An arginine projects from a helix of the target, a gene transfer agent family protein, and in the starting complex it meets side chains from two helices of a 65-residue minibinder. The rest of the site comprises a strand edge, a largely nonpolar helical face and the loop that follows it.

Target sequence: MRDASLTLDWADGTYAFRLGWAELEKLQEACDAGPYVVLQRLRTGTWRVGDVAHVVRLGLIGGGMTPVDALKKARAYVEARPPAENLLPAQAILSAGVVGAPEEDDGSDRPAPNDADRVDDLPNGKIRMATVYGLGAAMGFTPQQVGAMSLWQFMAAVKGYAKANNPDDGKSLTAAEEDALWAVVAEG

Starting binder sequence: MSSSSPAQTPAEALIPHQLYEARHDPEQKEPYRRIYRSALENAEDYDEEYIEMAREMLERLDELD

Predicted structure:
């Protein structure tokens, strides 16, 4: 989903979830791993119990629930139950936050981000948030504005900024700017 | 922005994202096949929603080839 929003039938009702950049930053701190690494853990059965609970809790907060209420829901319906019961919900919430825009998929295959500039200086696939906020500042956004964006919205802003700053057509961001952004996306 | 999406089951929400991911990272196709083939071989360990998702994903992943 472009804005990372998701409405799920979950637990005792229907709930809104969202992992924007602010929630993704908190998720990687809570799980001690980048959001894509957490997603891979959920998919491959190598998850930690906390991974499931943190994704659900932060998703509820990003979807508009107060932190206190989100914690109560996560305790009641994730932590108090077998973690496997929430593997699909956690994967759905996190996928909506870090996977591109399925509704814009035109069926074409696209290569993975270029990993020639892969920098392995943050453990466990963590995103260097200084790079994300710094690129936002270069585009004229505050950290609060960046934090409110989804990954997809941020990437769309980067593309628009690059296009506006390339009057010669076909030139995007500087190589350093593109490399920084692709390192953020590819660090999973 | 504040408008919520229509309610979905977790599987309904997840399938489009996994297919999108597999198209843009083809190395994810075989791991997904392995996960869902294993689920079908051990169907008594999973609920109906998960097994239906596994069937659909295997069919849709074959269509990406």
């Amino acid at each position: 989903m472009r804005d990372a929003s998701l409405t799920l039938d979950w637990a005792d009702g229907t709930y809104a979830f969202r992992l924007g950049w602010a929630e993704l930053e908190k998720l990687q701190e809570a799980c001690d791993a980048g959001p894509y690494v957490v997603l891979q853990r959920l998919r491959t059965g190598t998850w930690r119990v906390g991974d499931v609970a943190h994704v659900v809790r932060l998703g509820l907060i990003g979807g508009g629930m107060t932190p206190v209420d989100a914690l109560k829901k996560a305790r009641a319906y994730v932590e108090a139950r077998p973690p496997a019961e929430n593997l699909l919900p956690a994967q759905a919430i996190l996928s909506a936050g870090v996977v591109g825009a399925p509704e814009e998929d035109d069926g074409s295959d696209r290569p993975a981000p270029n990993d020639a500039d892969r920098v392995d200086d943050l453990p466990n696939g963590k995103i260097r948030m200084a790079t994300v906020y710094g690129l936002g500042a270069a585009m004229g956004f505050t950290p609060q504005q960046v934090g409110a964006m989804s990954l997809w919205q941020f990437m769309a802003a980067v593309k628009g900024y690059a296009k506006a700053n390339n009057p010669d057509d076909g030139k995007s961001l500087t190589a350093a700017e593109e490399d920084a952004l692709w390192a953020v996306v590819a660090e999973g | 922005m504040s408008s919520s999406s229509p309610a979905q089951t977790p599987a309904e929400a997840l399938i489009p994202h996994q297919l999108y991911e597999a198209r843009h990272d083809p190395e994810q196709k075989e791991p997904y096949r392995r996960i869902y083939r294993s689920a079908l071989e051990n169907a008594e360990d999973y609920d109906e929603e998960y097994i239906e998702m596994a069937r659909e994903m295997l069919e849709r992943l074959d269509e990406l080839d």

None of these binders has been made or assayed, so every structure and outcome here is a prediction. Each candidate carries one binder mutation and is compared with the incumbent, the best design so far.

## Candidate 1

The first mutation is glutamine 18 to glutamate, in helix 1, where the glutamine only grazes the target's Gln91. Predicted affinity falls sharply, and the calculation finds no reliable placement for the binder. The two side chains are nearly the same shape, so the new negative charge is the likely cause.

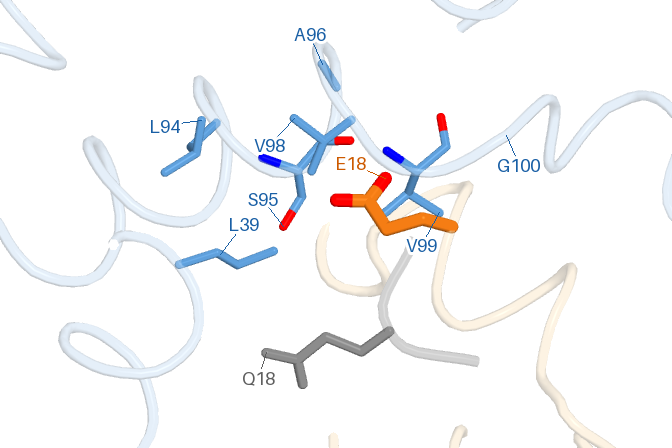
Glutamine 18 to glutamate, overlaid on the incumbent's pose, with the old side chain gray, the new one orange and target residues, including Ser95 and Val99, blue. In every panel, a dashed line is a polar contact in that particular model; the description keeps to bonds found in a majority of the models.

## Candidate 2

Proline 10 to alanine removes a ring that rests against the target's Leu88 and Pro89. The candidate ranks far worse, with no convincing bound arrangement. Proline probably supplies both a fitted nonpolar surface and backbone rigidity early in helix 1.

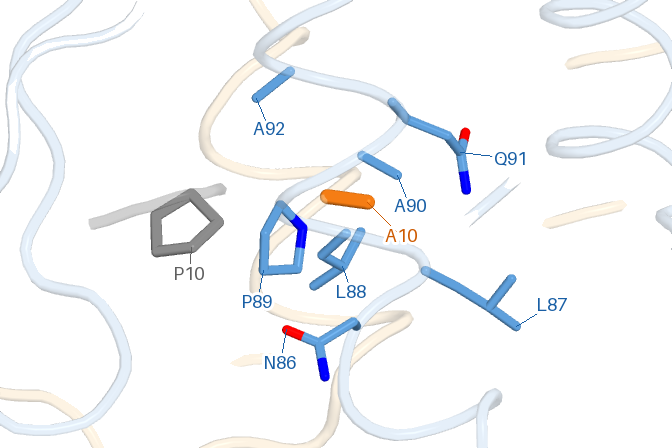
Proline 10 to alanine, overlaid on the incumbent's pose beside target Leu88 and Pro89.

## Candidate 3

One helical turn along, leucine 14 to lysine replaces a side chain lying against the target's Gln91 and Ala92. The calculation strongly disfavors it and settles on no clear complex. A plausible reason is the cost of stripping water from a charged group to fit it against the target helix.

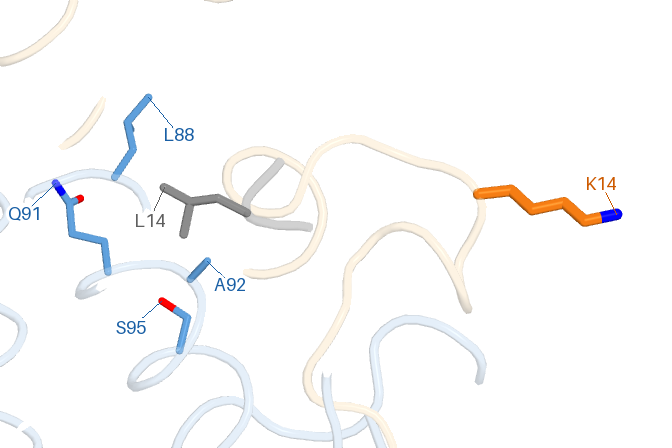
Leucine 14 to lysine, overlaid on the incumbent's pose near target Gln91 and Ala92.

## Candidate 4

Aspartate 25 to proline alters the loop after helix 1, at a residue with no lasting target contact. Predicted affinity drops steeply, and the binder's position becomes uncertain. Contacts do not explain this, though proline may distort the turn between the first two helices.

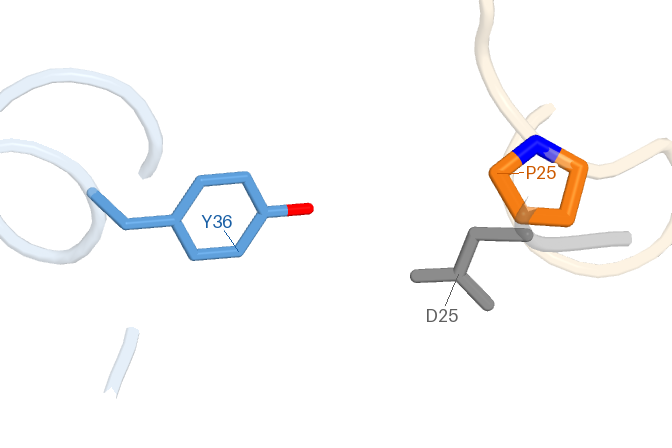
Aspartate 25 to proline, overlaid on the incumbent's pose with target Tyr36.

## Candidate 5

Glutamine 8 to tyrosine falls in the binder's opening loop, where the glutamine's backbone hydrogen-bonds to the backbone of the target's Thr7 and Asp9. This candidate ranks worse. Tyrosine keeps that pairing, but hydrogen bonds from binder Ser5 to target Thr7 and from binder Glu21 to target Tyr36 disappear. The bulky ring may shift how the binder sits.

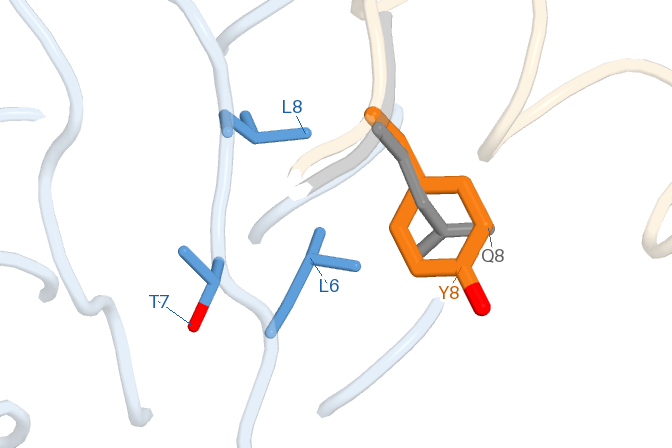
Glutamine 8 to tyrosine beside target Leu6, Thr7 and Leu8.

## Candidate 6

Proline 10 to asparagine puts a polar amide where the ring meets the target's Leu88 and Pro89. It is heavily disfavored, leaving no dependable model of the complex. Together with the alanine result, this suggests that neither a small nor a polar residue can stand in for the ring.

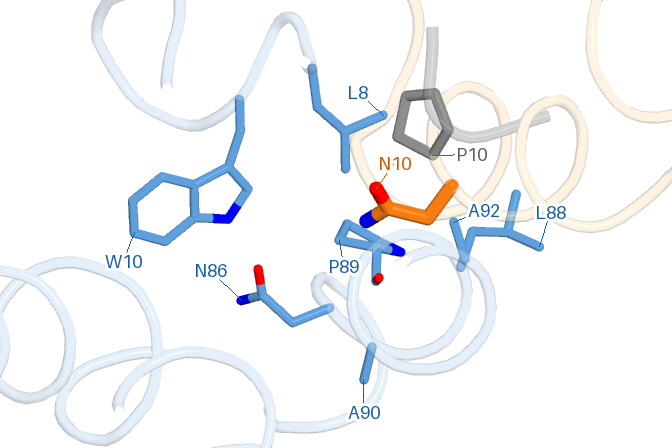
Proline 10 to asparagine, overlaid on the incumbent's pose near target Leu88, Pro89 and Ala92.

## Candidate 7

Leucine 14 to threonine shortens the side chain that covers the target's Gln91 and Ala92. A large fall in predicted affinity follows, and no trustworthy binding geometry emerges. Threonine is uncharged, so the simplest explanation covering both it and lysine is the loss of leucine's nonpolar fit.

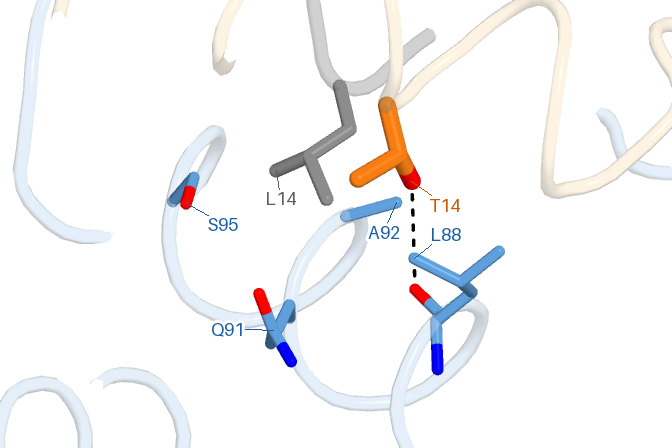
Leucine 14 to threonine with target Leu88, Gln91, Ala92 and Ser95.

## Candidate 8

Histidine 17 to isoleucine changes a helix 1 residue nestled among the target's Ser95, Ala96, Val99 and Pro102. Predicted affinity rises, and this candidate becomes the incumbent. Isoleucine touches the same residues, while binder Glu21 gains contact with target Val99 and binder Ser5 loses its hydrogen bond to target Thr7. This mostly nonpolar patch probably suits a hydrocarbon better than a polar imidazole ring.

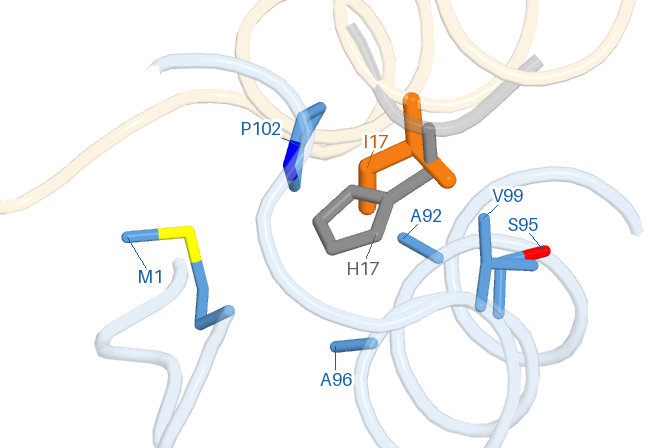
Histidine 17 to isoleucine among target Ser95, Ala96, Val99 and Pro102.

## Candidate 9

Further along helix 1, glutamate 21 to isoleucine replaces a residue that forms a salt bridge with the target's Arg43 and leans on its Val99. The result ranks worse than the new incumbent. Isoleucine still reaches Val99 but cannot pair with the arginine, which suggests that the charge interaction matters.

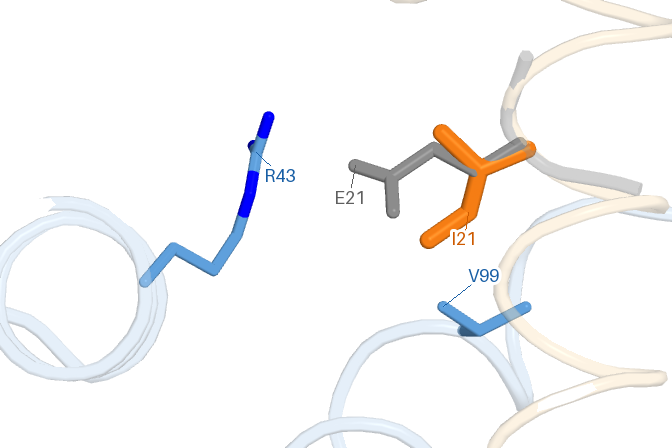
Glutamate 21 to isoleucine with target Arg43 and Val99.

## Candidate 10

Aspartate 47 to threonine lies in the loop between helices 2 and 3, where the aspartate has no persistent target partner. The calculation favors it, and it is carried forward alongside Ile17. Threonine only brushes the target's Ala84 and Glu85, but binder Tyr46 now meets target Leu87, and binder His24 meets target Asp105. Removing a negative charge near Glu85 may ease repulsion and let the loop settle closer.

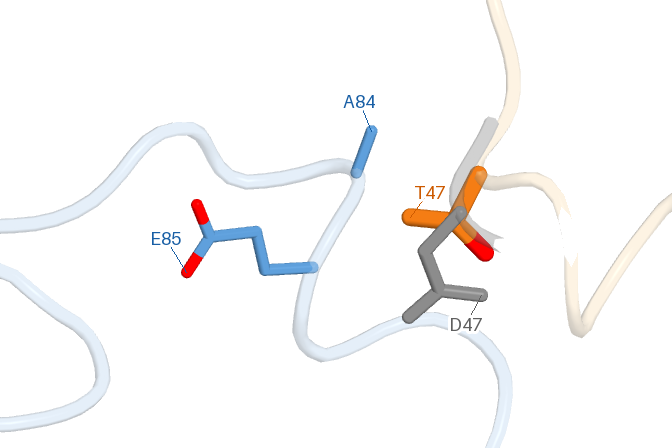
Aspartate 47 to threonine near target Ala84 and Glu85.

## Candidate 11

In the opening loop, alanine 7 to proline changes a residue in glancing contact with the target's Thr7, Asp9 and Thr14. The ranking is essentially unchanged, so alanine stays. Proline lies more fully against both threonines, but that extra contact apparently adds little.

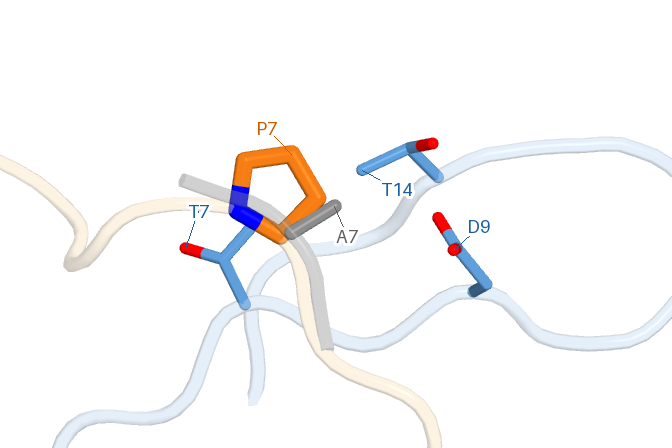
Alanine 7 to proline with target Thr7, Asp9 and Thr14.

## Candidate 12

Glutamine 8 to arginine adds a positive charge where the binder's backbone pairs with the target's Thr7 and Asp9. Predicted affinity holds about level, and the incumbent stands. The pairing survives, as one would expect of bonds that need no side chain. Elsewhere, binder Thr47 settles against target Glu85, while binder Tyr20 leaves target Gly100.

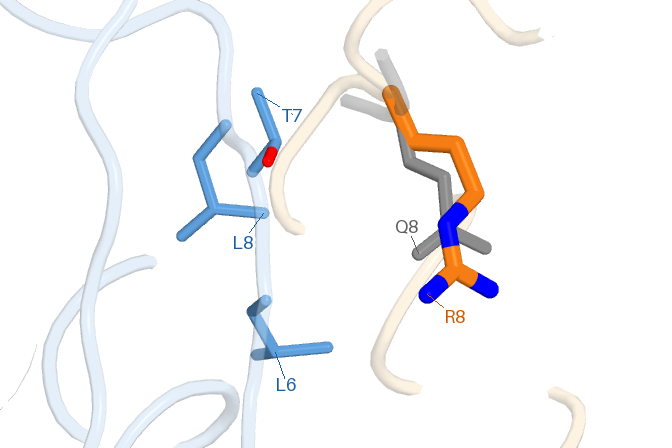
Glutamine 8 to arginine beside target Leu6, Thr7 and Leu8.

## Candidate 13

Isoleucine 17 to phenylalanine enlarges a side chain that, in the current incumbent, touches the target's Ser95, Ala96 and Val99. The two designs rank about equally, and isoleucine is kept. The ring adds contact with target Pro102, but binder Tyr20 loses target Gly100 and Ala101. These changes may offset each other, and the patch seems to accept either nonpolar shape.

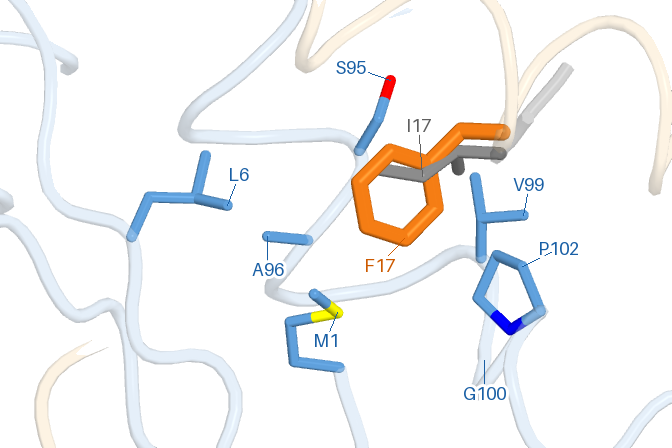
Isoleucine 17 to phenylalanine among target Ser95, Ala96, Val99 and Pro102.

## Candidate 14

Histidine 24 to asparagine comes at the end of helix 1, where histidine touches the target's Asp105 and hydrogen-bonds to the backbone of its Ser108. The calculation shows no real preference, so histidine remains. Asparagine instead lies against target Arg110, as binder Tyr20 now does too. This target loop may offer several comparable sets of contacts.

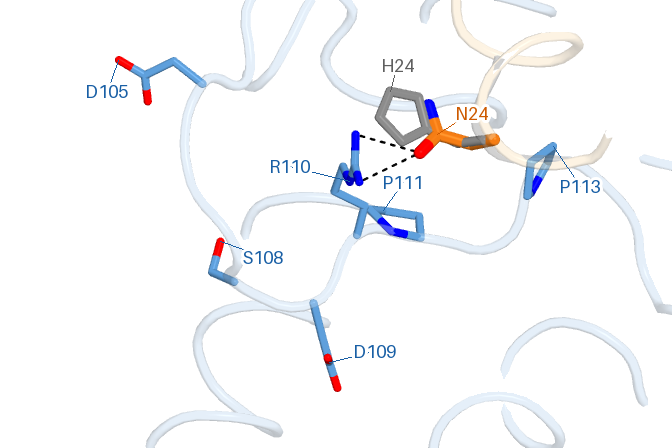
Histidine 24 to asparagine near target Asp105, Ser108 and Arg110.

## Candidate 15

Glutamate 21 to arginine reverses the charge of the residue that pairs with the target's Arg43 and touches its Val99. Predicted affinity plunges, and the binder can no longer be placed with any certainty. Isoleucine only removed the attraction, whereas arginine probably adds repulsion, which would explain the larger loss.

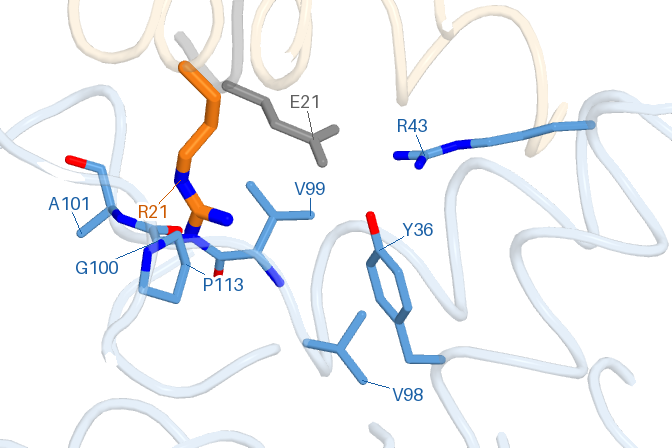
Glutamate 21 to arginine, overlaid on the incumbent's pose near target Tyr36, Arg43 and Val99.

## Candidate 16

Glutamine 8 to methionine places a flexible nonpolar chain at the backbone pairing with the target's Thr7 and Asp9. It ranks about the same and is not adopted. The hydrogen bonds persist, suggesting that glutamine's side-chain amide contributes little.

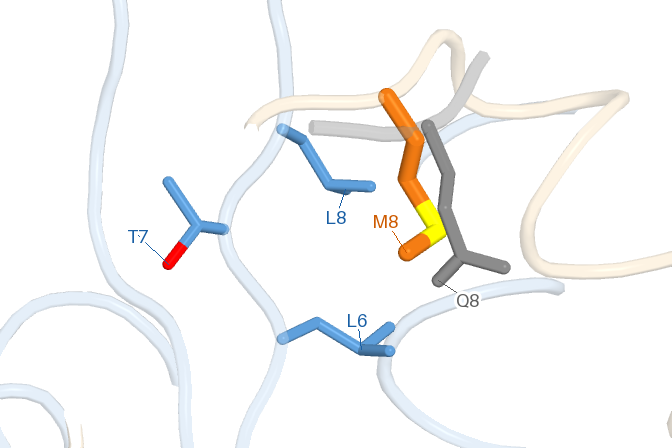
Glutamine 8 to methionine beside target Leu6, Thr7 and Leu8.

## Candidate 17

Glutamine 8 to lysine changes the same backbone partner of the target's Thr7 and Asp9. Predicted affinity barely moves, and glutamine stays. The pairing holds, binder His24 gains target Pro111, and binder Glu49 loses target Leu88. Long, flexible side chains appear interchangeable here, unlike tyrosine's rigid ring, although that was tried on an earlier incumbent.

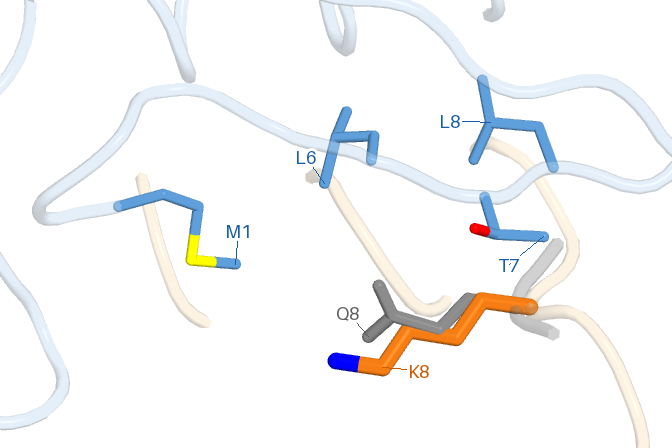
Glutamine 8 to lysine with target Met1, Leu6, Thr7 and Leu8.

## Candidate 18

In helix 2, isoleucine 35 to lysine replaces a side chain pressed against the target's Arg43. The calculation strongly disfavors the change. Lysine hydrogen-bonds to the target's Gln91 and the backbone of Arg43, but binder Tyr32, Tyr46 and Met53 lose their packing against target Arg43, Leu87 and Leu88, respectively. The new bonds probably cannot repay that loss, particularly with a positive charge placed beside the arginine.

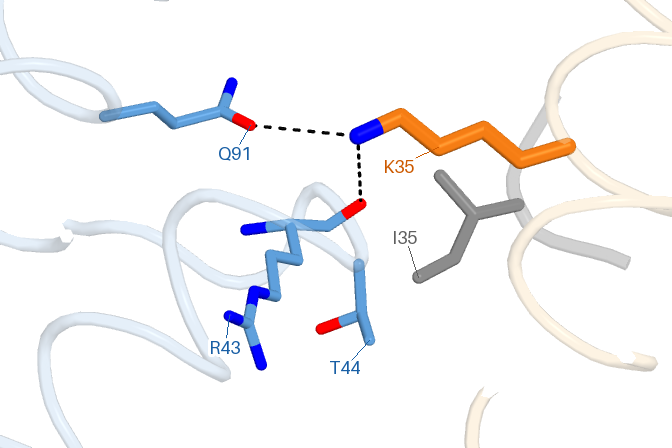
Isoleucine 35 to lysine with target Arg43, Thr44 and Gln91.

## The resulting design

The best design carries histidine 17 to isoleucine and aspartate 47 to threonine. It ranks far better than the start, and its interface is predicted with confidence.

Final binder sequence: MSSSSPAQTPAEALIPIQLYEARHDPEQKEPYRRIYRSALENAEDYTEEYIEMAREMLERLDELD

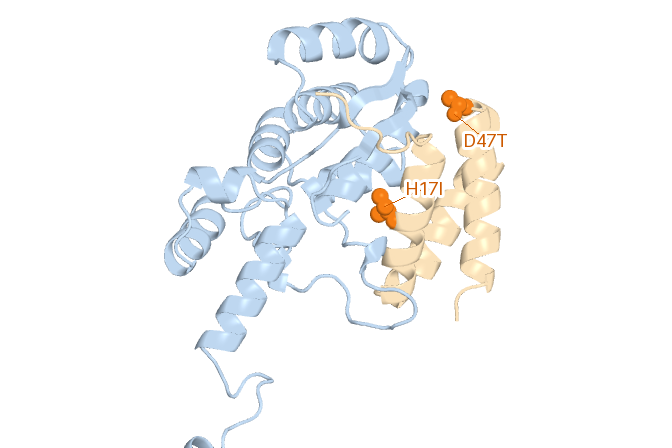
The final complex, with the target pale blue, the binder pale orange and the mutated side chains, Ile17 and Thr47, as orange spheres.

## What this target wants

The predictions favor a nonpolar stripe along binder helix 1: proline at 10 against the target's Leu88 and Pro89, leucine at 14 against its Gln91 and Ala92, and isoleucine or phenylalanine at 17 against its Ser95, Ala96 and Val99. Around the target's Arg43, they favor glutamate at binder position 21 to pair with the charge and isoleucine at 35 to pack alongside. Binder Ala13, Tyr20, Tyr32, Tyr46, Glu49, Tyr50 and Met53 also line the modelled interface, though no mutation tests them.

The edges are more permissive. Binder position 8 pairs with the target strand through its backbone and accepts several flexible side chains, while 7 tolerates proline and 24 asparagine. At 47, near the target's Glu85, neutral threonine is preferred to aspartate.

The calculations argue against giving up the proline at 10 or the leucine at 14, removing or reversing the charge at 21, and introducing tyrosine at 8, glutamate at 18, proline at 25 or lysine at 35.